# Side-chain requirements of an antibody Fv against an ApeI dehydratase-like protein

An isoleucine on one strand of the target, an ApeI dehydratase-like domain-containing protein from Rhodanobacteraceae, meets both chains of the antibody Fv examined here. Aromatic rings rest against its side chain, while each antibody chain hydrogen-bonds to its backbone. Nothing has been assayed: all structures and effects on binding are computed predictions.

Target sequence: MNTRHADPLILHEQRDDDGCTLQLQVPVDLACFAGHFPQAPVLPGVAQVAWALRLAASRLGTSPHCREMETLKFQHLLRPGDRVTLTLRHDHTNGKLHFAYREAGTAYSSGRLVLEPHA

Starting design: VH: QVQLQQSGPRLVRPSQTLSLTCAISGDSLSTNQSWLSWIRQSPSRGLEWLGRTYSDGDGDNYYAVSVKSRITVNPDTSRNQFTLQLNSVTPEDTALYYCAREPTEDKDTVYFAYWGQGTLVTVSS VL: QSALTQPASVSGSPGQSITISCTGTSSDIGTYDIVSWYQQHPDKAPKVLLYDVSKRPSGVSSRFSGSKSGNTASLTISGLQAEDQADYHCSSFASGNVFVFGGGTKLTVL

Predicted starting complex, target first:
């Protein structure tokens, strides 16, 4: 399976002093939608965390693996086709990745991922 | 004003690698980051998008399924340019090749705002 | 990656309005609203007319307008002028971070 087909649509990208900001759109054809609430599919929290880890790895050079998740919040549902801003910030001192999914003043999810050390 | 200027060979033999360069003037890729693409055009297929890279050089690249096994698109911000490499070409790769750049100012906006002049590449023995 | 469907040609007289269609699927045009239109004169590179279905970049005439219904986007050119004779291409951005173009439409101004 090609993992690139699981990526969100990346509409815009900007690197800032603390990390990067990505304007995303949730794909409608992810496999996780087929068997998960078929009449009202939602983007699972694990997929949101997986995107944060994968996108940070290629953009910030962070480990694609975390060993612990802190302060996870999933406040609003993301659905196929939704536009959402993902903010990624690498805390070099503590080896953590901060992520947040927000759009138009709505906070969808956020968390702090304790990264595995690089080899 | 921003301009994209293409260079590269017009004739390539089958099985060789097609290499094209797109130089950007009037703006800096290191200061104004953007997505950069190659698109080709033929009478039989019309416009065909080939691939997209981000100008900082560290992100993921995305390629059309039809060429993904043979294509590489690379930015070179130090030279303010980006390149196309298409391996193992056949006569089916004969086309007019364009480079293109997405907007730097309009967030959430996905379209080809700037285009190069085009380079006609013929693949034949 | 499906190509988008456009009519091969359309024609109109000066001063009239014409519409060019671009049909995709629910997996692209029908859902994402990321549709752009390009004008291409002979021997020239394409030039953007519209993005995000209906938005015009600075410098593009308001005679060019766009809309979408279901899986079909439309480009409308009002007040047709001789200079509008060109090829017109639609494009969508979809899953996998890929662009897909339509086959192109040749507009003839009679």
């Amino acid at each position: 399976m090609n993992t690139r087909h699981a990526d969100p649509l990346i509409l815009h990208e900007q690197r800032d002093d603390d990390g990067c900001t990505l304007q995303l759109q949730v794909p409608v054809d992810l496999a996780c939608f087929a068997g998960h609430f078929p009449q009202a599919p939602v983007l699972p929290g694990v997929a949101q965390v997986a995107w944060a880890l994968r996108l940070a790895a290629s953009r910030l050079g962070t480990s694609p693996h975390c060993r612990e998740m802190e302060t996870l919040k999933f406040q609003h549902l993301l659905r196929p086709g939704d536009r959402v801003t993902l903010t990624l910030r690498h805390d070099h001192t503590n080896g953590k990745l901060h992520f947040a999914y927000r759009e138009a003043g709505t906070a969808y999810s956020s968390g702090r991922l304790v990264l595995e050390p690089h080899a | 004003q921003v301009q994209l200027q293409q260079s590269g060979p017009r004739l390539v033999r089958p099985s060789q690698t097609l290499s094209l360069t797109c130089a950007i003037s009037g703006d800096s890729l290191s200061t104004n980051q953007s997505w950069l693409s190659w698109i080709r055009q033929s009478p039989s297929r019309g416009l065909e998008w080939l691939g997209r890279t981000y100008s900082d050089g560290d992100g993921d690249n995305y390629y059309a399924v039809s060429v993904k096994s043979r294509i590489t698109v690379n930015p070179d911000t130090s030279r303010n340019q980006f390149t196309l490499q298409l391996n193992s070409v056949t006569p089916e790769d004969t086309a007019l090749y364009y480079c293109a750049r997405e907007p730097t100012e309009d967030k959430d906006t996905v379209y080809f705002a700037y285009w190069g002049q085009g380079t006609l590449v013929t693949v034949s023995s | 990656q499906s190509a988008l469907t456009q009519p091969a040609s359309v024609s109109g007289s000066p001063g009239q309005s014409i519409t060019i269609s671009c049909t995709g699927t629910s997996s692209d045009i029908g859902t994402y609203d990321i549709v752009s239109w390009y004008q291409q004169h002979p021997d020239k590179a394409p030039k953007v007319l519209l993005y995000d279905v209906s938005k015009r970049p600075s410098g593009v005439s308001s005679r060019f307008s766009g809309s979408k219904s279901g899986n079909t986007a439309s480009l409308t050119i009002s007040g047709l002028q001789a200079e509008d004779q060109a090829d017109y291409h639609c494009s969508s951005f979809a899953s996998g971070n890929v662009f897909v173009f339509g086959g192109g439409t040749k507009l003839t101004v009679l």

Binder residues are marked HC (heavy chain) or LC (light chain), and unmarked residues belong to the target. Numbering is sequential along each chain and follows no antibody scheme.

The isoleucine is Ile10, initially contacted by HC Trp35, HC Tyr62, HC Arg52 and LC Asn97. To one side, the light chain covers the nonpolar Leu9, Leu11, Pro27 and Val28. To the other, the second heavy-chain binding loop, CDR-H2, faces charged residues including Glu13 and Arg59. Each candidate is made from and compared with the template, the best design up to that point.

## 1. LC D52N/N97Q

Under LC D52N/N97Q, predicted binding to the target is severely impaired. In the template, LC Asp52 only grazes Arg83, whereas LC Asn97 lies against Leu9 and hydrogen-bonds to the backbone of Pro8 and Ile10. Glutamine's extra methylene could push the amide past these fixed partners, but the candidate has no reliable structure and neither substitution is tested alone.

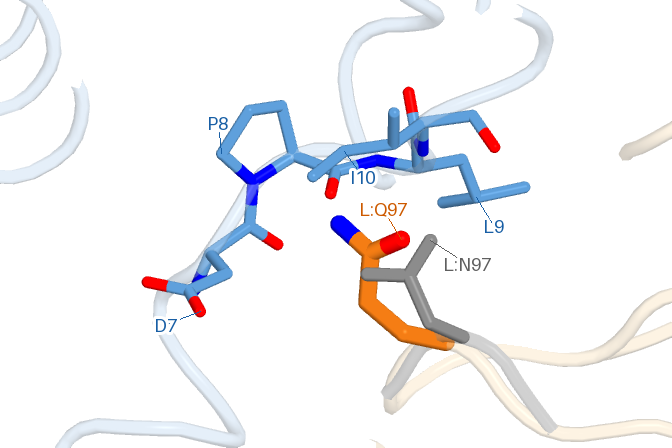
LC N97Q overlaid on the template's pose near Pro8, Leu9 and Ile10, with the old side chain gray, the new one orange and target residues blue. The close-ups each come from a single predicted structure, whose polar contacts are dashed; the text goes by what most predictions agree on, which may be fewer bonds.

## 2. HC K107P

For HC K107P, the model reports essentially unaltered binding, and the template is retained. Proline keeps the lysine's contact with His12 but cannot make its hydrogen bond to Gln14, and the neighbouring HC Asp108 leaves Gln23. These lost CDR-H3 interactions appear to contribute little.

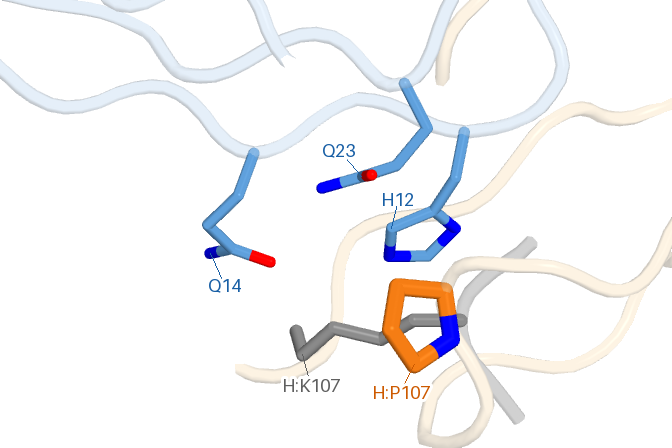
HC K107P beside His12, Gln14 and Gln23.

## 3. HC N61D/LC N97M

Consider HC N61D/LC N97M. Relative to the template, the computed affinity is sharply lowered. HC Asn61 has no stable target contact to lose, while methionine at LC 97 lacks the amide that bonds to Pro8 and Ile10. The complex cannot be modelled with confidence. Together with candidate 1, this suggests a need for asparagine, although a second substitution clouds both results.

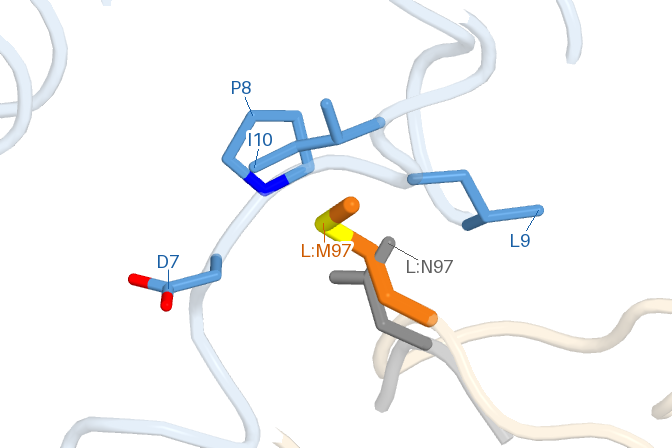
LC N97M superimposed on the template's pose, alongside Asp7 to Ile10.

## 4. HC D60G

Consider HC D60G, which is expected to worsen binding greatly. HC Asp60 in CDR-H2 forms a salt bridge with Arg59, despite lying near the like-charged Asp7. Glycine removes both attraction and repulsion, and no dependable binding orientation remains. The salt bridge plausibly outweighs the repulsion, though glycine may also loosen the loop.

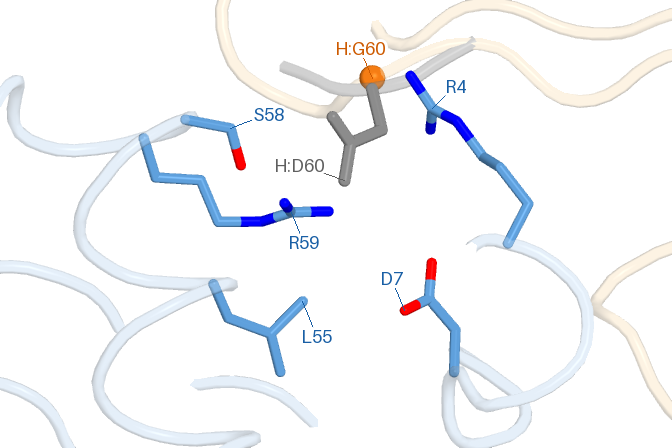
HC D60G placed on the template's pose, near Asp7, Ser58 and Arg59.

## 5. HC V110L/LC I34V

For the HC V110L/LC I34V candidate, the modelled interface binds far worse. In the template, HC Val110 in CDR-H3 rests on Leu11, which LC Ile34 in CDR-L1 only just reaches. Lengthening the first may crowd this spot, and shortening the second may leave a gap. Without a trustworthy structure or separate tests, either explanation remains possible.

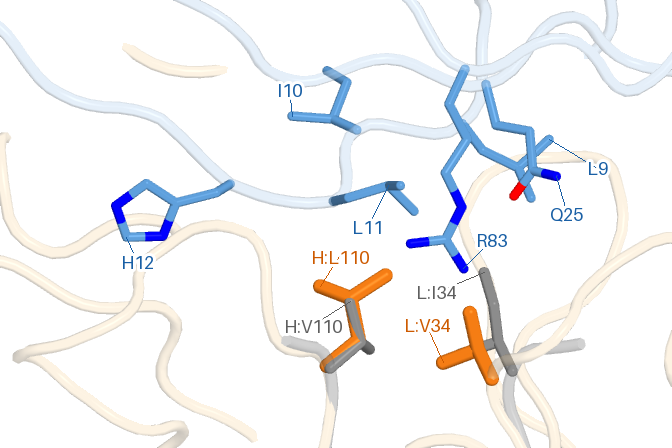
HC V110L and LC I34V overlaid on the template's pose around Leu9, Leu11 and Gln25.

## 6. LC T31M/S95I

Under LC T31M/S95I, the interface is predicted to become much weaker. LC Thr31 ordinarily touches Val28, and LC Ser95 in CDR-L3 hydrogen-bonds to Asp29. Isoleucine offers that carboxylate no hydroxyl, while methionine needs more room than threonine. Either could be responsible, and the candidate's placement on the target is uncertain.

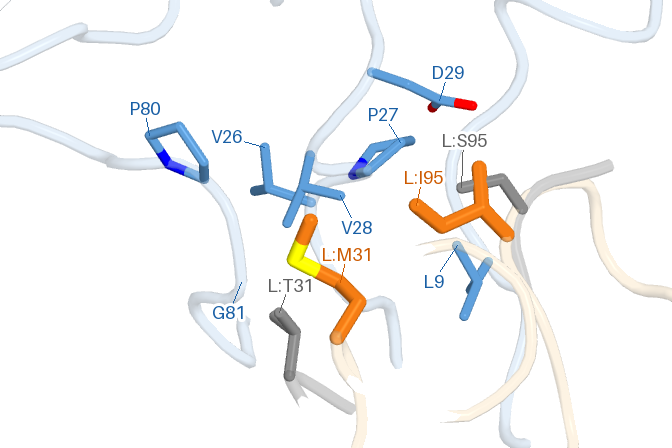
LC T31M and LC S95I set on the template's pose beside Pro27, Val28 and Asp29.

## 7. HC Q33S/Y54D

With HC Q33S/Y54D, computed binding is roughly preserved, so the template stands. HC Asp54 gives up the tyrosine's hydrogen bond to the Glu13 backbone, but HC Ser33 supplies one, where glutamine had only brushed Arg15. Salt bridges form from HC Asp54 to Arg15 and from HC Asp60 to Arg54. These gains may be offset by the new carboxylate's closeness to Glu13 and by the loss of contact between HC Asp108 and Gln23.

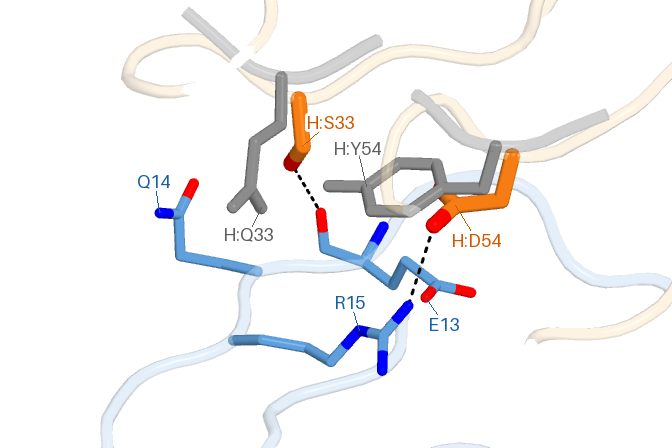
HC Q33S and HC Y54D facing Glu13, Gln14 and Arg15.

## 8. HC W35Y/Y54F

For HC W35Y/Y54F, the model gives improved binding, and this candidate becomes the template. HC Tyr35 in CDR-H1 keeps the tryptophan's packing against Ile10 and adds a hydrogen bond to Glu13. HC Phe54 loses the bond to the Glu13 backbone, but its ring now lies against both Glu13 and Arg15.

Nearby, HC Gln33 settles against Arg15, the HC Asp58 backbone bonds to that arginine, and HC Gly59 makes a main-chain hydrogen bond with Ser58. The gain seems to reflect a closer fit across both loops and cannot be assigned to either substitution.

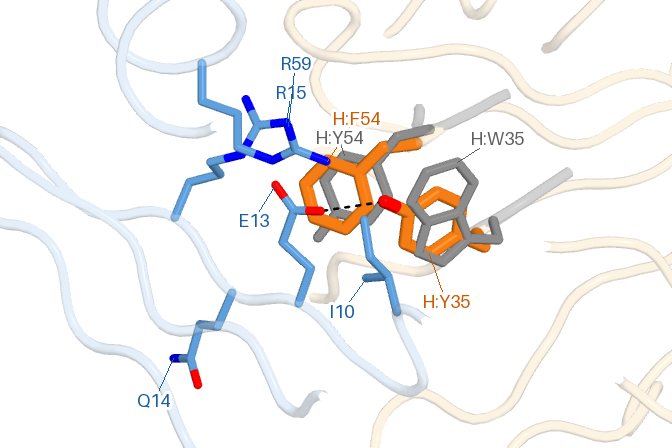
HC W35Y and HC Y54F with Ile10, Glu13 and Arg15.

## 9. HC D58L

Consider HC D58L. Predicted affinity is raised relative to the template, and the substitution is carried forward. Leucine loses the backbone hydrogen bond to Arg15 and only skims Arg15, Ser58 and Arg59. HC Tyr35 gains packing against Glu13, while HC Asp56 loses packing against Arg15. These contacts do not readily explain the improvement.

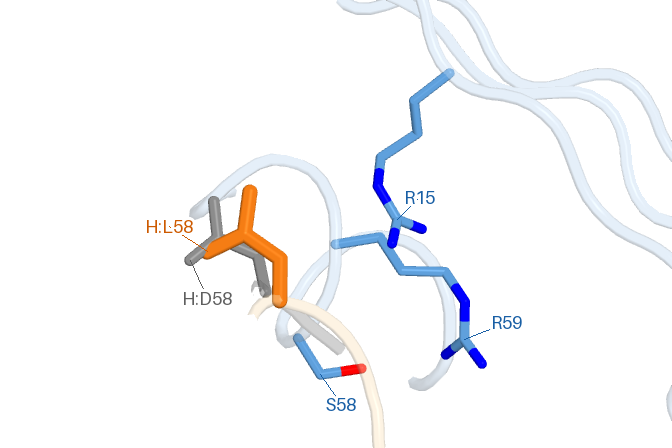
HC D58L near Arg15, Ser58 and Arg59.

## 10. HC F54H/LC F93V

Consider HC F54H/LC F93V, which is expected to leave binding much as it is and is not adopted. Histidine retains the ring contacts with Glu13 and Arg15 and restores a bond to the Glu13 backbone. The smaller LC Val93 keeps Leu9 but no longer reaches Leu11. Among other shifts, HC Tyr35 gains a hydrogen bond to Arg59 and HC Tyr62 loses one to Asp7, so gains and losses may cancel.

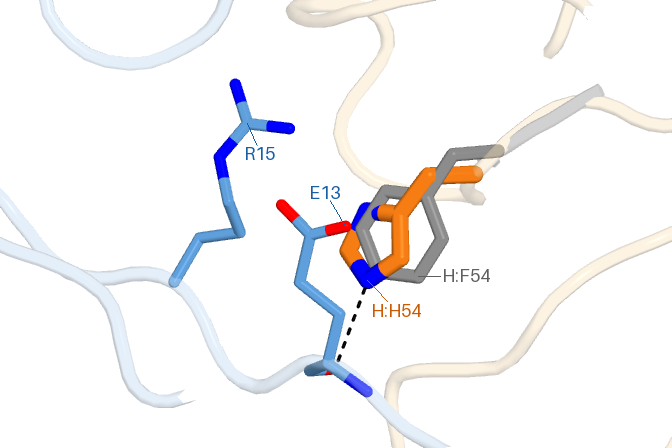
HC F54H beside Glu13 and Arg15.

## 11. HC G59T/LC Y32L

For the HC G59T/LC Y32L candidate, the interface is computed to bind much worse. LC Tyr32 in CDR-L1 spreads across Leu9, Gln25, Pro27 and Val28 and hydrogen-bonds to the Val28 backbone; leucine retains only Gln25. Threonine at HC 59 also forfeits the main-chain bond with Ser58. New contacts with Arg59 from HC Tyr35 and HC Leu58 apparently cannot compensate.

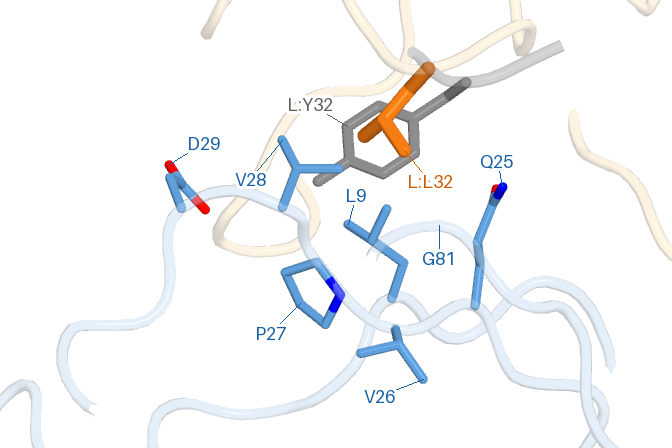
LC Y32L among Leu9, Gln25, Pro27 and Val28.

## 12. HC G59Y/LC Y32W

Under HC G59Y/LC Y32W, the modelled interface becomes far weaker. HC Tyr59 trades glycine's main-chain bond for a hydrogen bond to Glu13 and packing against Glu13, Ser58 and Arg59. LC Trp32 makes no lasting contact, perhaps because the larger ring does not fit. Loss of this light-chain patch is a likely cause, though replacing the glycine may contribute.

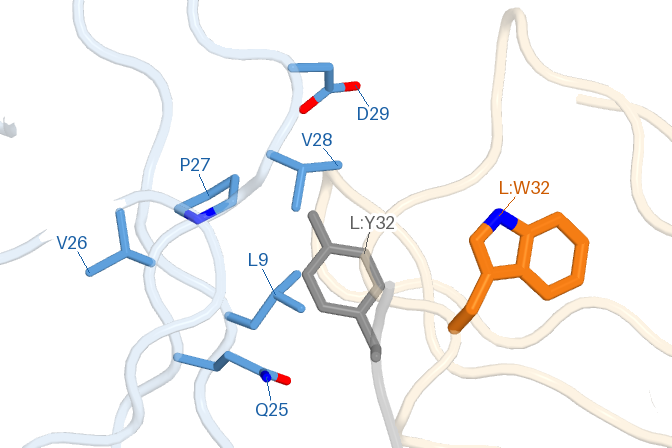
LC Y32W with Leu9 and the segment from Gln25 to Asp29.

## 13. LC Y32F

Under LC Y32F, predicted binding is impaired. Phenylalanine preserves the packing against Leu9, Gln25, Pro27 and Val28, but lacks the hydroxyl that bonds to the Val28 backbone. This single substitution isolates the hydroxyl and suggests that its bond matters even when the ring is well seated.

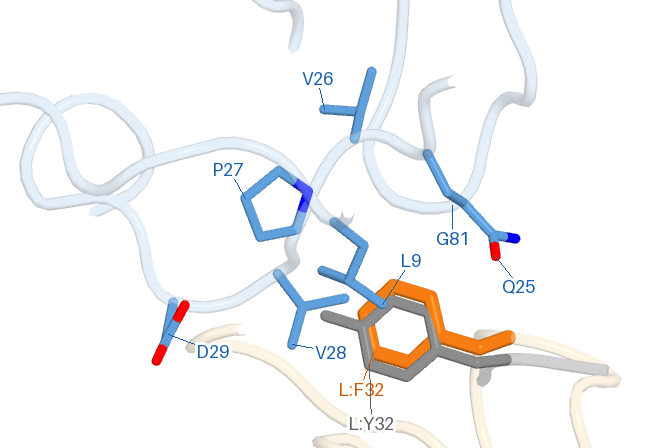
LC Y32F next to Leu9, Gln25, Pro27 and Val28.

## 14. HC R52F/D56Q

For HC R52F/D56Q, the model indicates heavily impaired binding. In the template, HC Arg52 hydrogen-bonds to the Ile10 backbone and HC Asp56 forms a salt bridge with Arg15. A phenyl ring cannot donate that bond, and glutamine has no charge to pair with arginine. No convincing complex emerges, and the two CDR-H2 losses cannot be weighed separately.

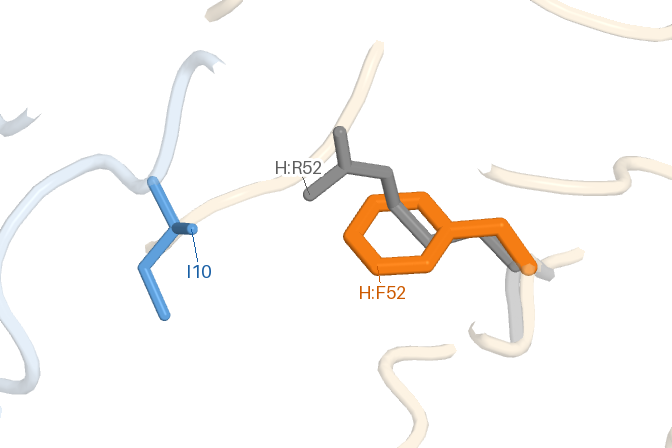
HC R52F superimposed on the template's pose beside Ile10.

## 15. HC L58R/D60N

Consider HC L58R/D60N. Compared with the template, the expected affinity is lowered. HC Arg58 adds hydrogen bonds with Arg15 and Arg59, but HC Asn60 exchanges the Arg59 salt bridge and a bond to Ser58 for a bond to Asp7. Both substitutions make the loop less negative beside the target's arginines, which may explain the decline and agrees with candidate 4.

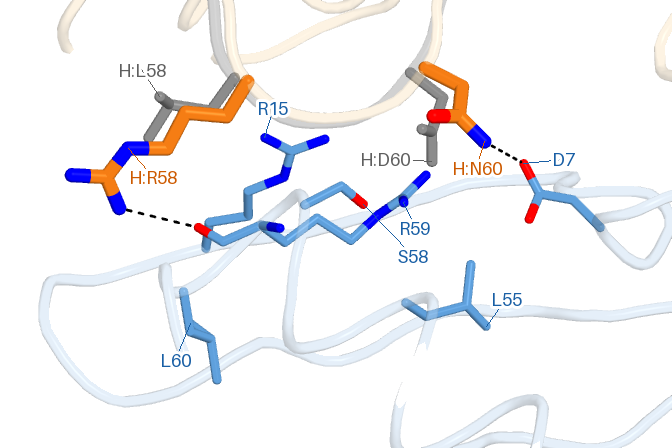
HC L58R and HC D60N with Asp7, Arg15, Ser58 and Arg59.

## 16. HC L58Q

Consider HC L58Q, which is predicted to leave binding about the same, so leucine stays. Glutamine recovers the backbone bond to Arg15, and HC Asp56 again lies against that arginine. The less favoured design with HC Asp58 has both contacts too, so they seem not to decide the outcome. A neutral side chain may simply suit this position.

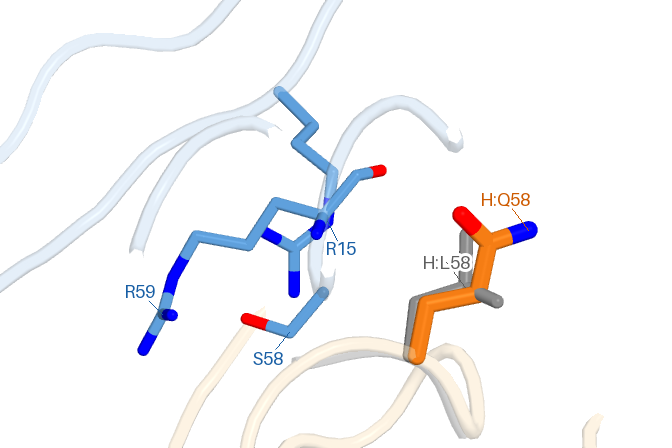
HC L58Q close to Arg15, Ser58 and Arg59.

## 17. LC T31G/I34L

For the LC T31G/I34L candidate, the modelled interface binds better, and both substitutions are kept. LC Leu34 sits against Leu11, which isoleucine only grazes, suggesting that its different branching reaches this surface more easily. LC Gly31 largely relinquishes Val28, while LC Ser27 gains a hydrogen bond to Asp29, possibly through an adjustment of CDR-L1. The share of each substitution is unknown.

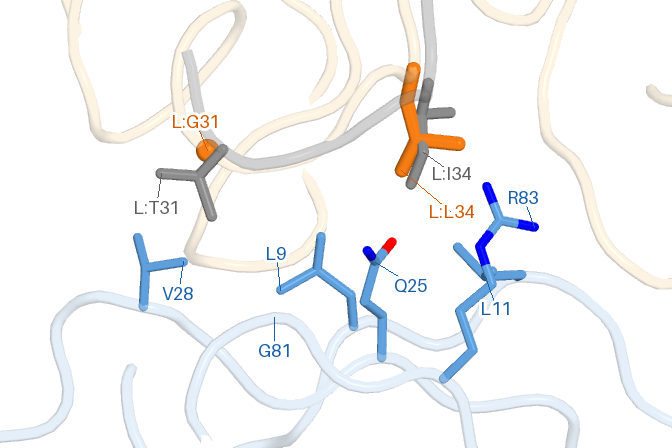
LC T31G and LC I34L near Leu9, Leu11, Gln25 and Val28.

## What the target asks of a binder

Candidate 17 is the best design overall, combining HC W35Y/Y54F/D58L with LC T31G/I34L. It is predicted to bind far better than the starting design, through a confidently modelled interface.

Final design: VH: QVQLQQSGPRLVRPSQTLSLTCAISGDSLSTNQSYLSWIRQSPSRGLEWLGRTFSDGLGDNYYAVSVKSRITVNPDTSRNQFTLQLNSVTPEDTALYYCAREPTEDKDTVYFAYWGQGTLVTVSS VL: QSALTQPASVSGSPGQSITISCTGTSSDIGGYDLVSWYQQHPDKAPKVLLYDVSKRPSGVSSRFSGSKSGNTASLTISGLQAEDQADYHCSSFASGNVFVFGGGTKLTVL

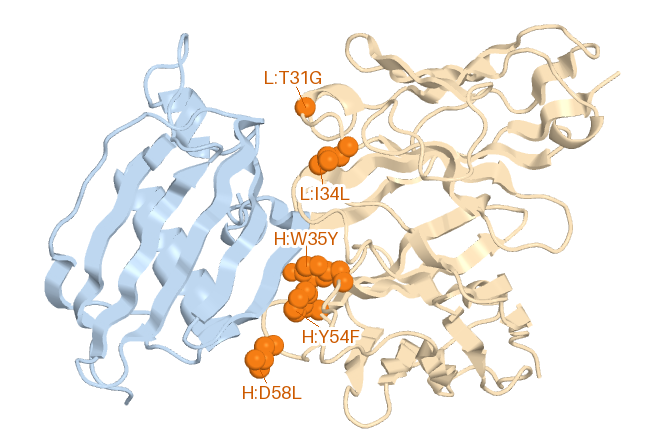
The final complex, with the target pale blue, the binder pale orange and side chains that differ from the start as orange spheres.

The predictions favour a binder that hydrogen-bonds to exposed target backbone while covering the nonpolar side chains beside it. Asparagine at LC 97 and arginine at HC 52 hold the stretch from Pro8 to Ile10, although they are only replaced in paired substitutions. Tyrosine at LC 32 is better supported, since removing its hydroxyl alone lowers predicted binding. Around these bonds, HC Tyr35 and HC Tyr62 cover Ile10, while HC Val110, LC Leu34 and LC Phe93 cover Leu11, and LC Ser27 and LC Ser95 offer hydroxyls to Asp29.

On the charged side, the favoured arrangement has aspartate at HC 60 facing Arg54 and Arg59, another at HC 56 facing Arg15, glycine at HC 59 against the Ser58 backbone, and a neutral residue at HC 58. There appears to be more latitude at HC 54, HC 107 and LC 93. The predictions argue against removing the CDR-H2 carboxylates that pair with arginines, replacing LC Tyr32 even with another aromatic residue, or altering the length and chemistry of the side chains that bond to the Ile10 backbone.